# Substitutions in a nanobody against a bacterial DUF86 domain-containing protein

The starting design was a 125-residue nanobody that sat with its CDR2 and CDR3 loops against a largely helical face of its target, a bacterial DUF86 domain-containing protein.

Target sequence: MPKADEVRLRHMLDAGREALGYVQGRSRADLESDTMLARAVVRCLEIIGEAAARTSEATRSRYNQVPWAEMVGMRNSLIHAYFDIDLDTVWATLMDDLPPLIAKVEAILAAAHASGS

Starting nanobody sequence: DVQLVESGGGLVQPGGSLRLSCAASGRTFSDYIMGWFRQAPGKEREFVVAIRSSGRTVDAVSLEGRFTISRDNAKNTVYLQINSLRPEDTAVYYCASRSLFSIGPIPPPKYYDYWGQGTLVTVSS

In silico complex, binder last:
């Protein structure tokens, strides 16, 4: 895996962990009442999608267990269709979709480090 | 790509029940949000219910809980249980899927990437 792609995976992991950290102990209703929280979380999701978009096709093909196209699509929606952002769906993405992604990226980075760091 | 095939439609009497099935093939079913839509003659396709991989559901409030979605990730199948059927429930019922990380609202059809061909449910008067 190219070094630049490894950096992109680390950015994705850091942003995912940051988003989950912001919502620790919070609820779906907090996304609506706390505008600063909602913006911070959305920014983390944008970073995840941007890192996915910049990751090479070779790396995406090698680690196809990661939902690359879906994350790029998320970033495009956040940038181009901000009126379509639904806080219920953002919350569900954080609770349902993000933790498995983090685990997959952690495993990829651990394997890359062990095989030839 | 995902291929979706609905089954279980038919003619039923008012007050009856029906269970629709949607078999998915292709990519891992557990990575997708699955939904049911319906389209009555002369009307636009209408959201019925959706289920996330977690089991979390989103219902169309106007349907008064008569429509229950469930999923069996091991069989790559989603189900729609329709109870207390009414003549206005007559429609073609479509299974649809949308990807993870899709952050748009759940009800609009435009956010669903893959669609089945539909199964007809007719409720006699």
């Amino acid at each position: 895996m190219p070094k630049a792609d490894e950096v992109r995976l680390r950015h994705m992991l850091d942003a995912g962990r940051e988003a989950l950290g912001y919502v620790q102990g919070r609820s779906r209703a907090d996304l609506e009442s706390d505008t600063m929280l909602a913006r911070a979380v959305v920014r983390c999701l944008e970073i995840i999608g941007e890192a996915a978009a910049r990751t090479s096709e070779a790396t995406r093909s090698r680690y196809n267990q990661v939902p690359w196209a879906e994350m790029v699509g998320m970033r495009n929606s956040l940038i181009h269709a901000y009126f379509d952002i639904d806080l219920d769906t953002v919350w569900a993405t954080l609770m349902d979709d993000l933790p498995p992604l983090i685990a997959k990226v952690e495993a990829i980075l651990a394997a890359a480090h062990a095989s030839g760091s | 790509d995902v291929q979706l095939v609905e089954s279980g439609g038919g003619l039923v009497q008012p007050g009856g029940s029906l269970r629709l099935s949607c078999a998915a093939s292709g990519r891992t079913f557990s990575d997708y949000i699955m939904g049911w839509f319906r389209q009555a003659p002369g009307k636009e396709r209408e959201f019925v219910v959706a289920i996330r991989s977690s089991g979390r559901t989103v219902d169309a409030v106007s349907l008064e809980g008569r429509f229950t979605i469930s999923r069996d990730n091991a069989k790559n199948t989603v189900y729609l249980q329709i109870n207390s059927l009414r003549p206005e429930d007559t429609a073609v019922y479509y299974c649809a899927s949308r990807s993870l990380f899709s952050i748009g609202p759940i009800p609009p059809p435009k956010y669903y990437d893959y669609w089945g061909q539909g199964t007809l449910v007719t409720v006699s008067s």

Residues are numbered sequentially along each chain, not by an antibody scheme. All structures, and all gains, losses and ties in binding, were computed rather than measured.

In CDR2, binder R52, S54 and R56 converged on target D96. In CDR3, binder F101 and I103 lay on a mostly nonpolar surface around target M74, while binder G104 and P105 met target T89 and D86, respectively.

1. Binder R52, which rested on target A92 and formed salt bridges with target D96 and D97, was changed by R52->T. According to the prediction, this made the binder far worse at holding the target. The variant could not be placed reliably, probably because a short, neutral threonine cannot replace arginine's pairing with the aspartates. The starting sequence remained the working design.

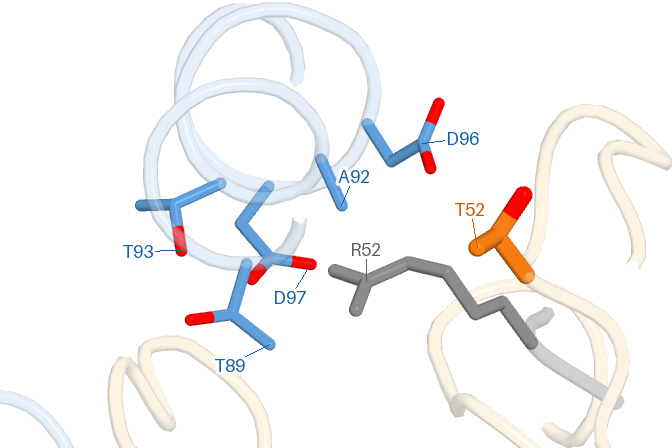
R52->T near target A92, D96 and D97, with the old side chain gray, the new one orange and target residues blue. Only one of the repeated predictions is pictured each time, with dashes for its possible hydrogen bonds; the text goes by what most predictions agree on, which may be fewer bonds.

2. The substitution L100->V shortened a CDR3 side chain that lay against target D97. Owing to this change, the modelled complex strengthened, and V100 entered the working design. Valine kept the contact and added one with target P67. Its compact, beta-branched shape may have seated the loop better.

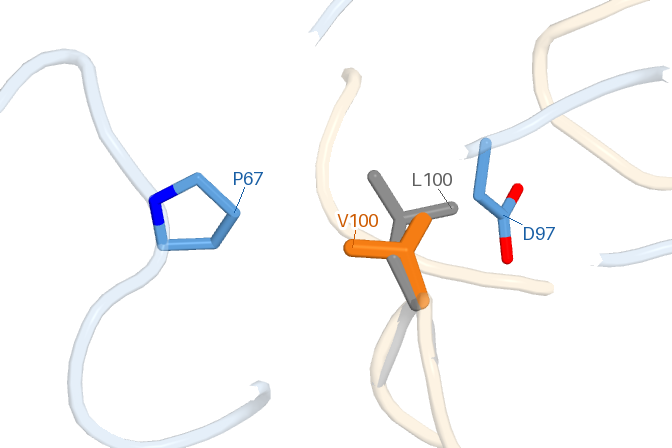
L100->V with target P67 and D97.

3. Binder G104, whose backbone hydrogen-bonded to target T89, acquired a long side chain through G104->R. The variant was expected to bind less avidly than the working design, so glycine stayed. Arginine only grazed target S77, A81, D84, D86 and T89, and the hydrogen bond disappeared. That loss seemingly outweighed gains elsewhere, including a salt bridge from binder D31 to target K104.

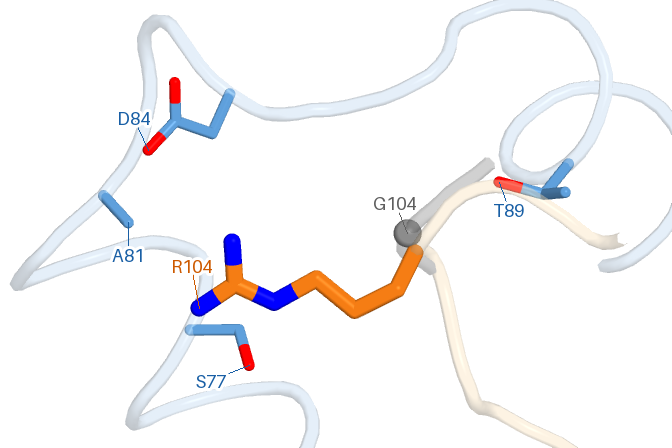
G104->R with target S77, A81, D84 and T89.

4. Binder I103 touched target M74, S77 and L78, and I103->L moved its branch point outward. This variant was predicted to be a stronger binder than the working design and replaced it. Leucine contacted target M74, L78, F83, V90 and T93, and its backbone hydrogen-bonded to that of target D86. Binder Y32 and R52 gained hydrogen bonds to target E70 and T93, respectively, although binder V100 left target P67 and binder F101 left target D97. Leucine's shape probably fitted the hydrophobic patch more fully.

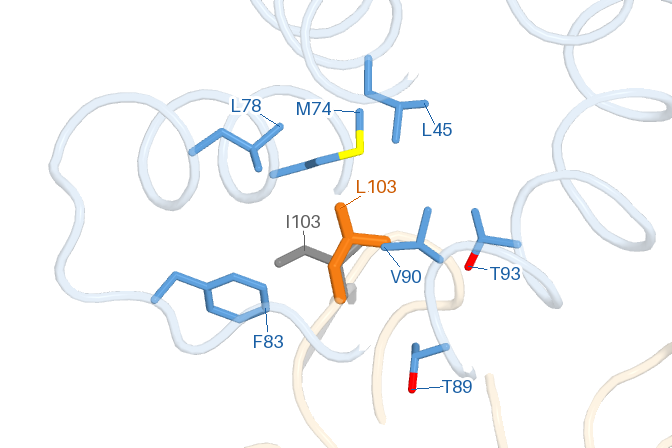
I103->L with target M74, L78, F83, V90 and T93.

5. The substitution R52->L replaced the arginine that now bonded to target T93 as well as meeting A92, D96 and D97. In this variant, computed recognition of the target was far poorer than in the working design, and arginine was retained. Leucine merely brushed target A92 and D96, suggesting that nonpolar bulk could not stand in for charge and hydrogen bonding.

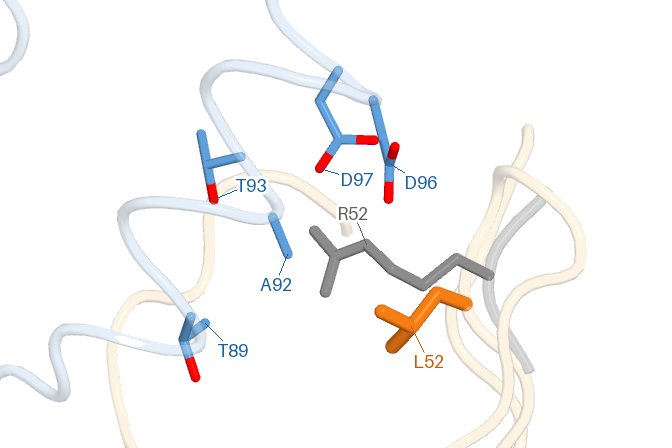
R52->L with target A92, T93, D96 and D97.

6. Binder S54 sat against target D96 and hydrogen-bonded to it before the substitution S54->P. By the prediction, proline left the binder much worse at holding the target, and it was not kept. The ring still touched target D96 but had no donor for the hydrogen bond, and binder R52 lost its bond to target T93. The missing hydroxyl, a strained backbone or both may have been responsible.

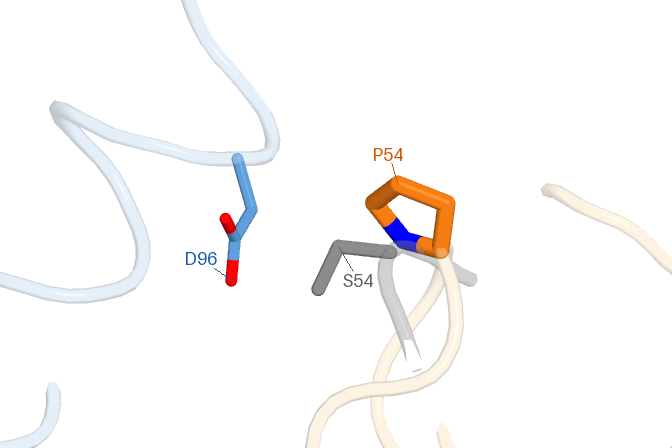
S54->P with target D96.

7. With L103->G, the binder gave up the side chain that contacted target M74, L78, F83, V90 and T93. As a result, the modelled complex weakened greatly, so leucine stayed. No dependable binding arrangement emerged. Glycine presumably left the hydrophobic patch uncovered and loosened the loop.

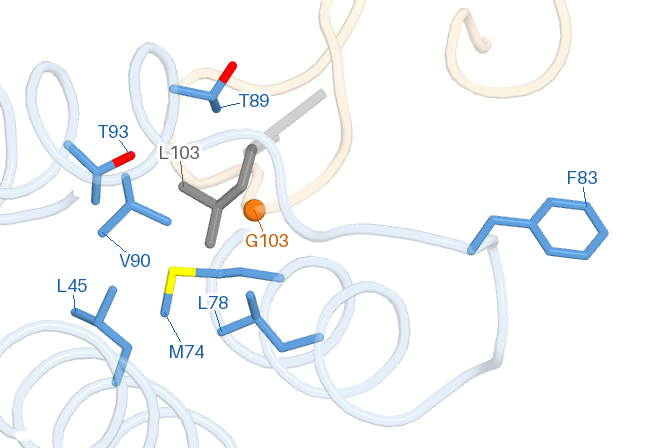
L103->G with target M74, L78, F83, V90 and T93.

8. Binder Y111, in only light contact with target F83 and D84, was changed by Y111->V. The variant was expected to bind less avidly than the working design and was set aside. Valine made no persistent contact, binder V100 lost a backbone hydrogen bond to target T93, and binder L103 left target F83. The tyrosine may have helped indirectly by supporting the shape of CDR3.

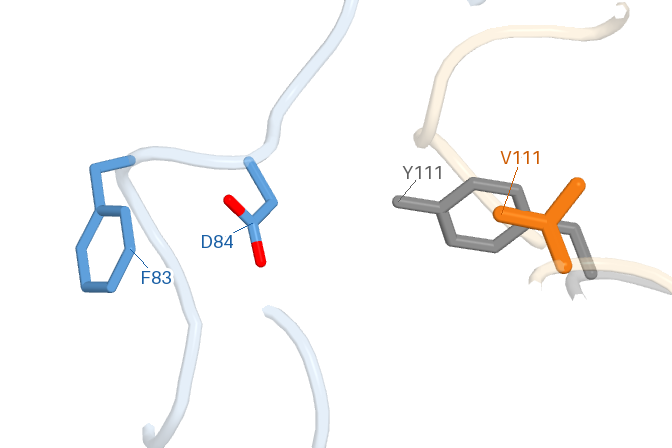
Y111->V with target F83 and D84.

9. The substitution S53->G removed a CDR2 side chain that just reached target D97. In predicted binding, this variant was about the same as the working design, which kept serine. Glycine had no lasting contact, while binder L103 shifted from target F83 to I85 and binder Y111 settled on target D84. The serine side chain apparently contributed little.

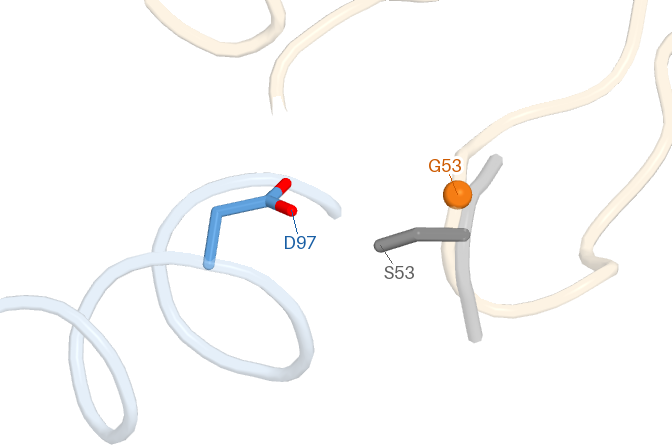
S53->G with target D97.

10. Binder F101 lay among target P67, E70, M71, M74, T93 and L101, and F101->N exchanged its ring for an amide. Predicted recognition of the target fell far below that of the working design, and phenylalanine was retained. The variant had no trustworthy placement. A small, polar side chain was probably a poor match for this largely nonpolar pocket.

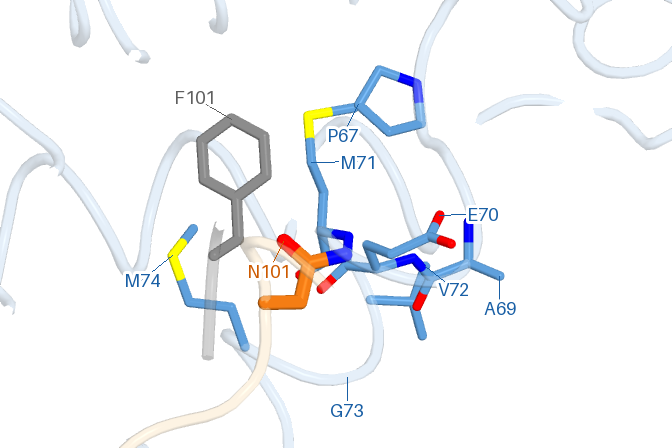
F101->N, laid onto the earlier design's pose, with target P67, E70, M71 and M74.

11. In this round, R52->G removed the binder side chain that engaged target A92, T93, D96 and D97. According to the prediction, the binder became far worse at holding the target, so arginine stayed. Glycine made no stable contact, and a new hydrogen bond from binder S53 to target D97 did not compensate. Taken with threonine and leucine, the result pointed to a need for arginine's reach and positive charge.

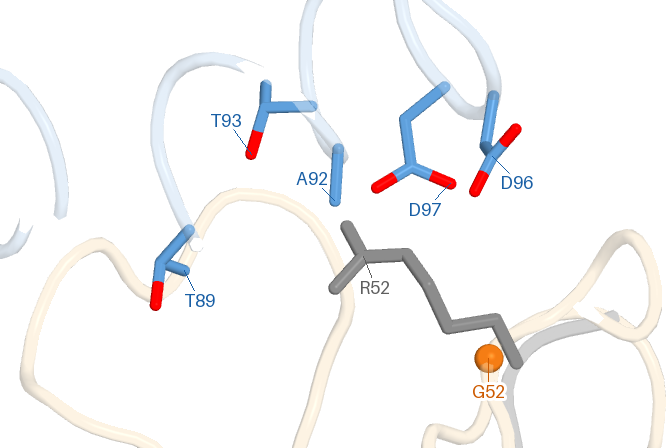
R52->G with target A92, T93, D96 and D97.

12. Binder R56, which leaned on target A92 and formed a salt bridge with target D96, was changed by R56->S. Owing to this substitution, the computed complex weakened sharply, and the variant was dropped. Serine hydrogen-bonded to target D96, but binder R52 and V100 both lost their bonds to target T93. A neutral hydrogen bond seemed unable to replace the charge pairing and packing of arginine.

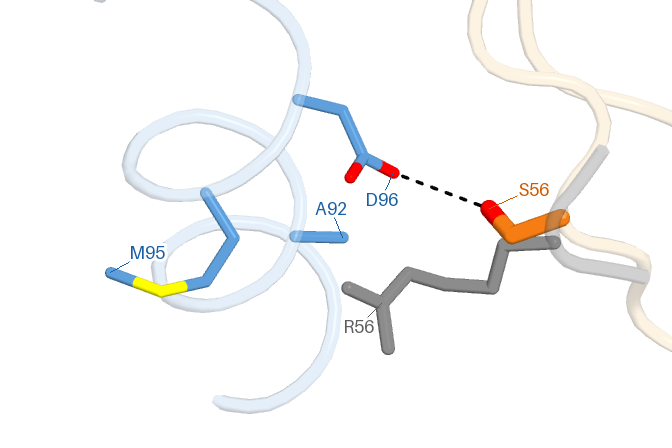
R56->S with target A92, M95 and D96.

13. The substitution S53->P put a ring in place of the binder serine that skimmed target D97. The variant was expected to bind more avidly than the working design and was carried forward. Proline also only skimmed target D97, and binder L103 moved from target F83 to I85. Glycine had produced that same shift without benefit, so the contacts did not explain the gain. Proline may have held CDR2 in a shape suited to binding.

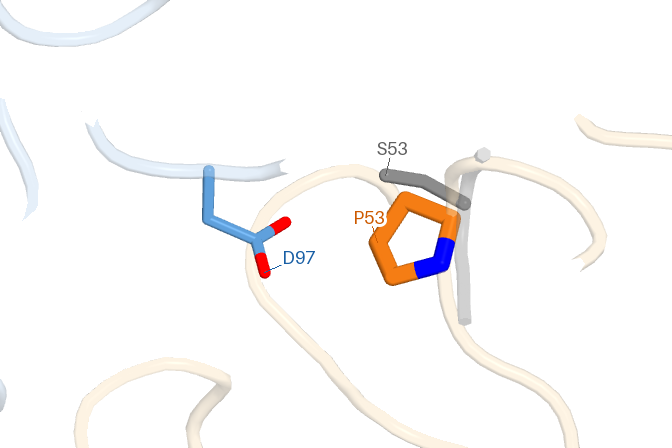
S53->P with target D97.

14. Binder K110, a CDR3 residue with no sustained target contact, was changed by K110->Y. This variant was essentially no different from the working design in predicted binding, and lysine stayed. Tyrosine likewise formed no lasting contact, suggesting that the position lay outside the interface.

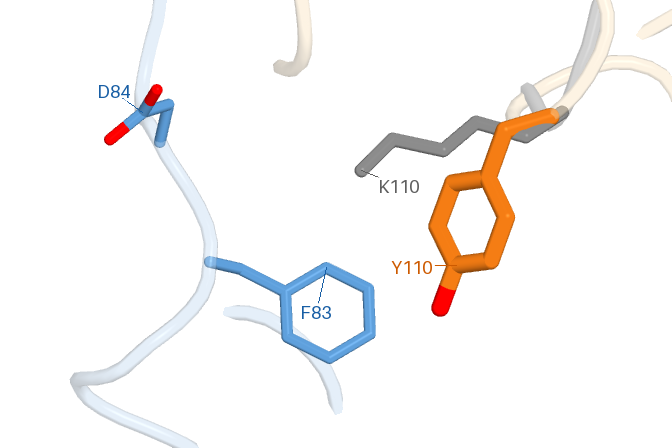
K110->Y with target F83 and D84.

15. The substitution F101->V put a smaller hydrophobic residue where the binder's ring met target P67, E70, M71, M74, T93 and L101. Computed recognition of the target was far poorer than in the working design, which kept phenylalanine. As with asparagine, no reliable pose was found. Nonpolar character alone was apparently insufficient, and the pocket probably required the ring's size and shape.

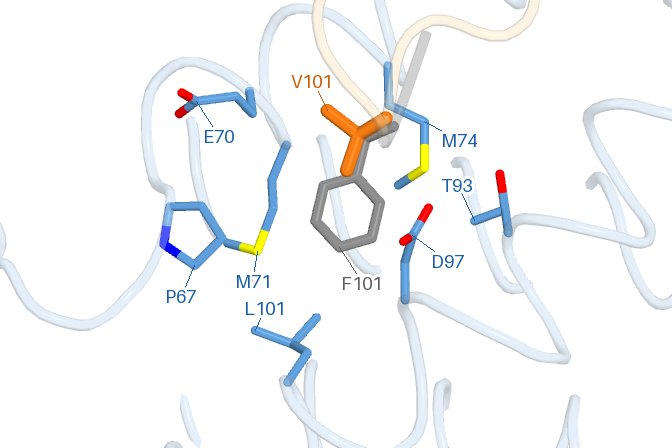
F101->V with target P67, E70, M71, M74, T93 and L101.

The best design carried S53->P/L100->V/I103->L and was predicted to bind far better than the starting design, with a confidently modelled interface.

Final nanobody sequence: DVQLVESGGGLVQPGGSLRLSCAASGRTFSDYIMGWFRQAPGKEREFVVAIRPSGRTVDAVSLEGRFTISRDNAKNTVYLQINSLRPEDTAVYYCASRSVFSLGPIPPPKYYDYWGQGTLVTVSS

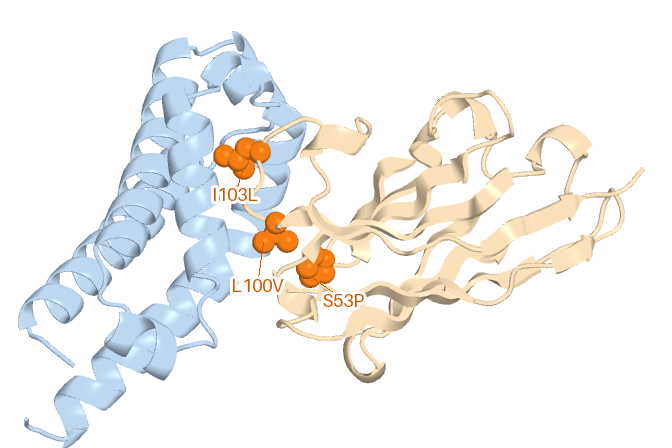
The final complex, with the target pale blue, the binder pale orange and the side chains of S53->P/L100->V/I103->L as orange spheres.

Against this target, the predictions favored a binder that served an acidic patch and a hydrophobic surface together. The acidic patch called for arginines at binder positions 52 and 56 and a small hydrogen-bond donor, serine, at 54, all engaging target D96, with binder R52 also reaching target D97. The hydrophobic surface called for a large aromatic residue at binder position 101, against target P67, M71, M74 and L101, and leucine at binder position 103, against target M74, L78, I85 and V90.

Around these anchors, the predictions favored binder P53, V100, G104 and Y111, while position 110 accepted either lysine or tyrosine. They argued against neutral replacements for either arginine, small side chains at 101 or 103, arginine at 104, valine at 111, and proline at 54, even though proline helped one position earlier.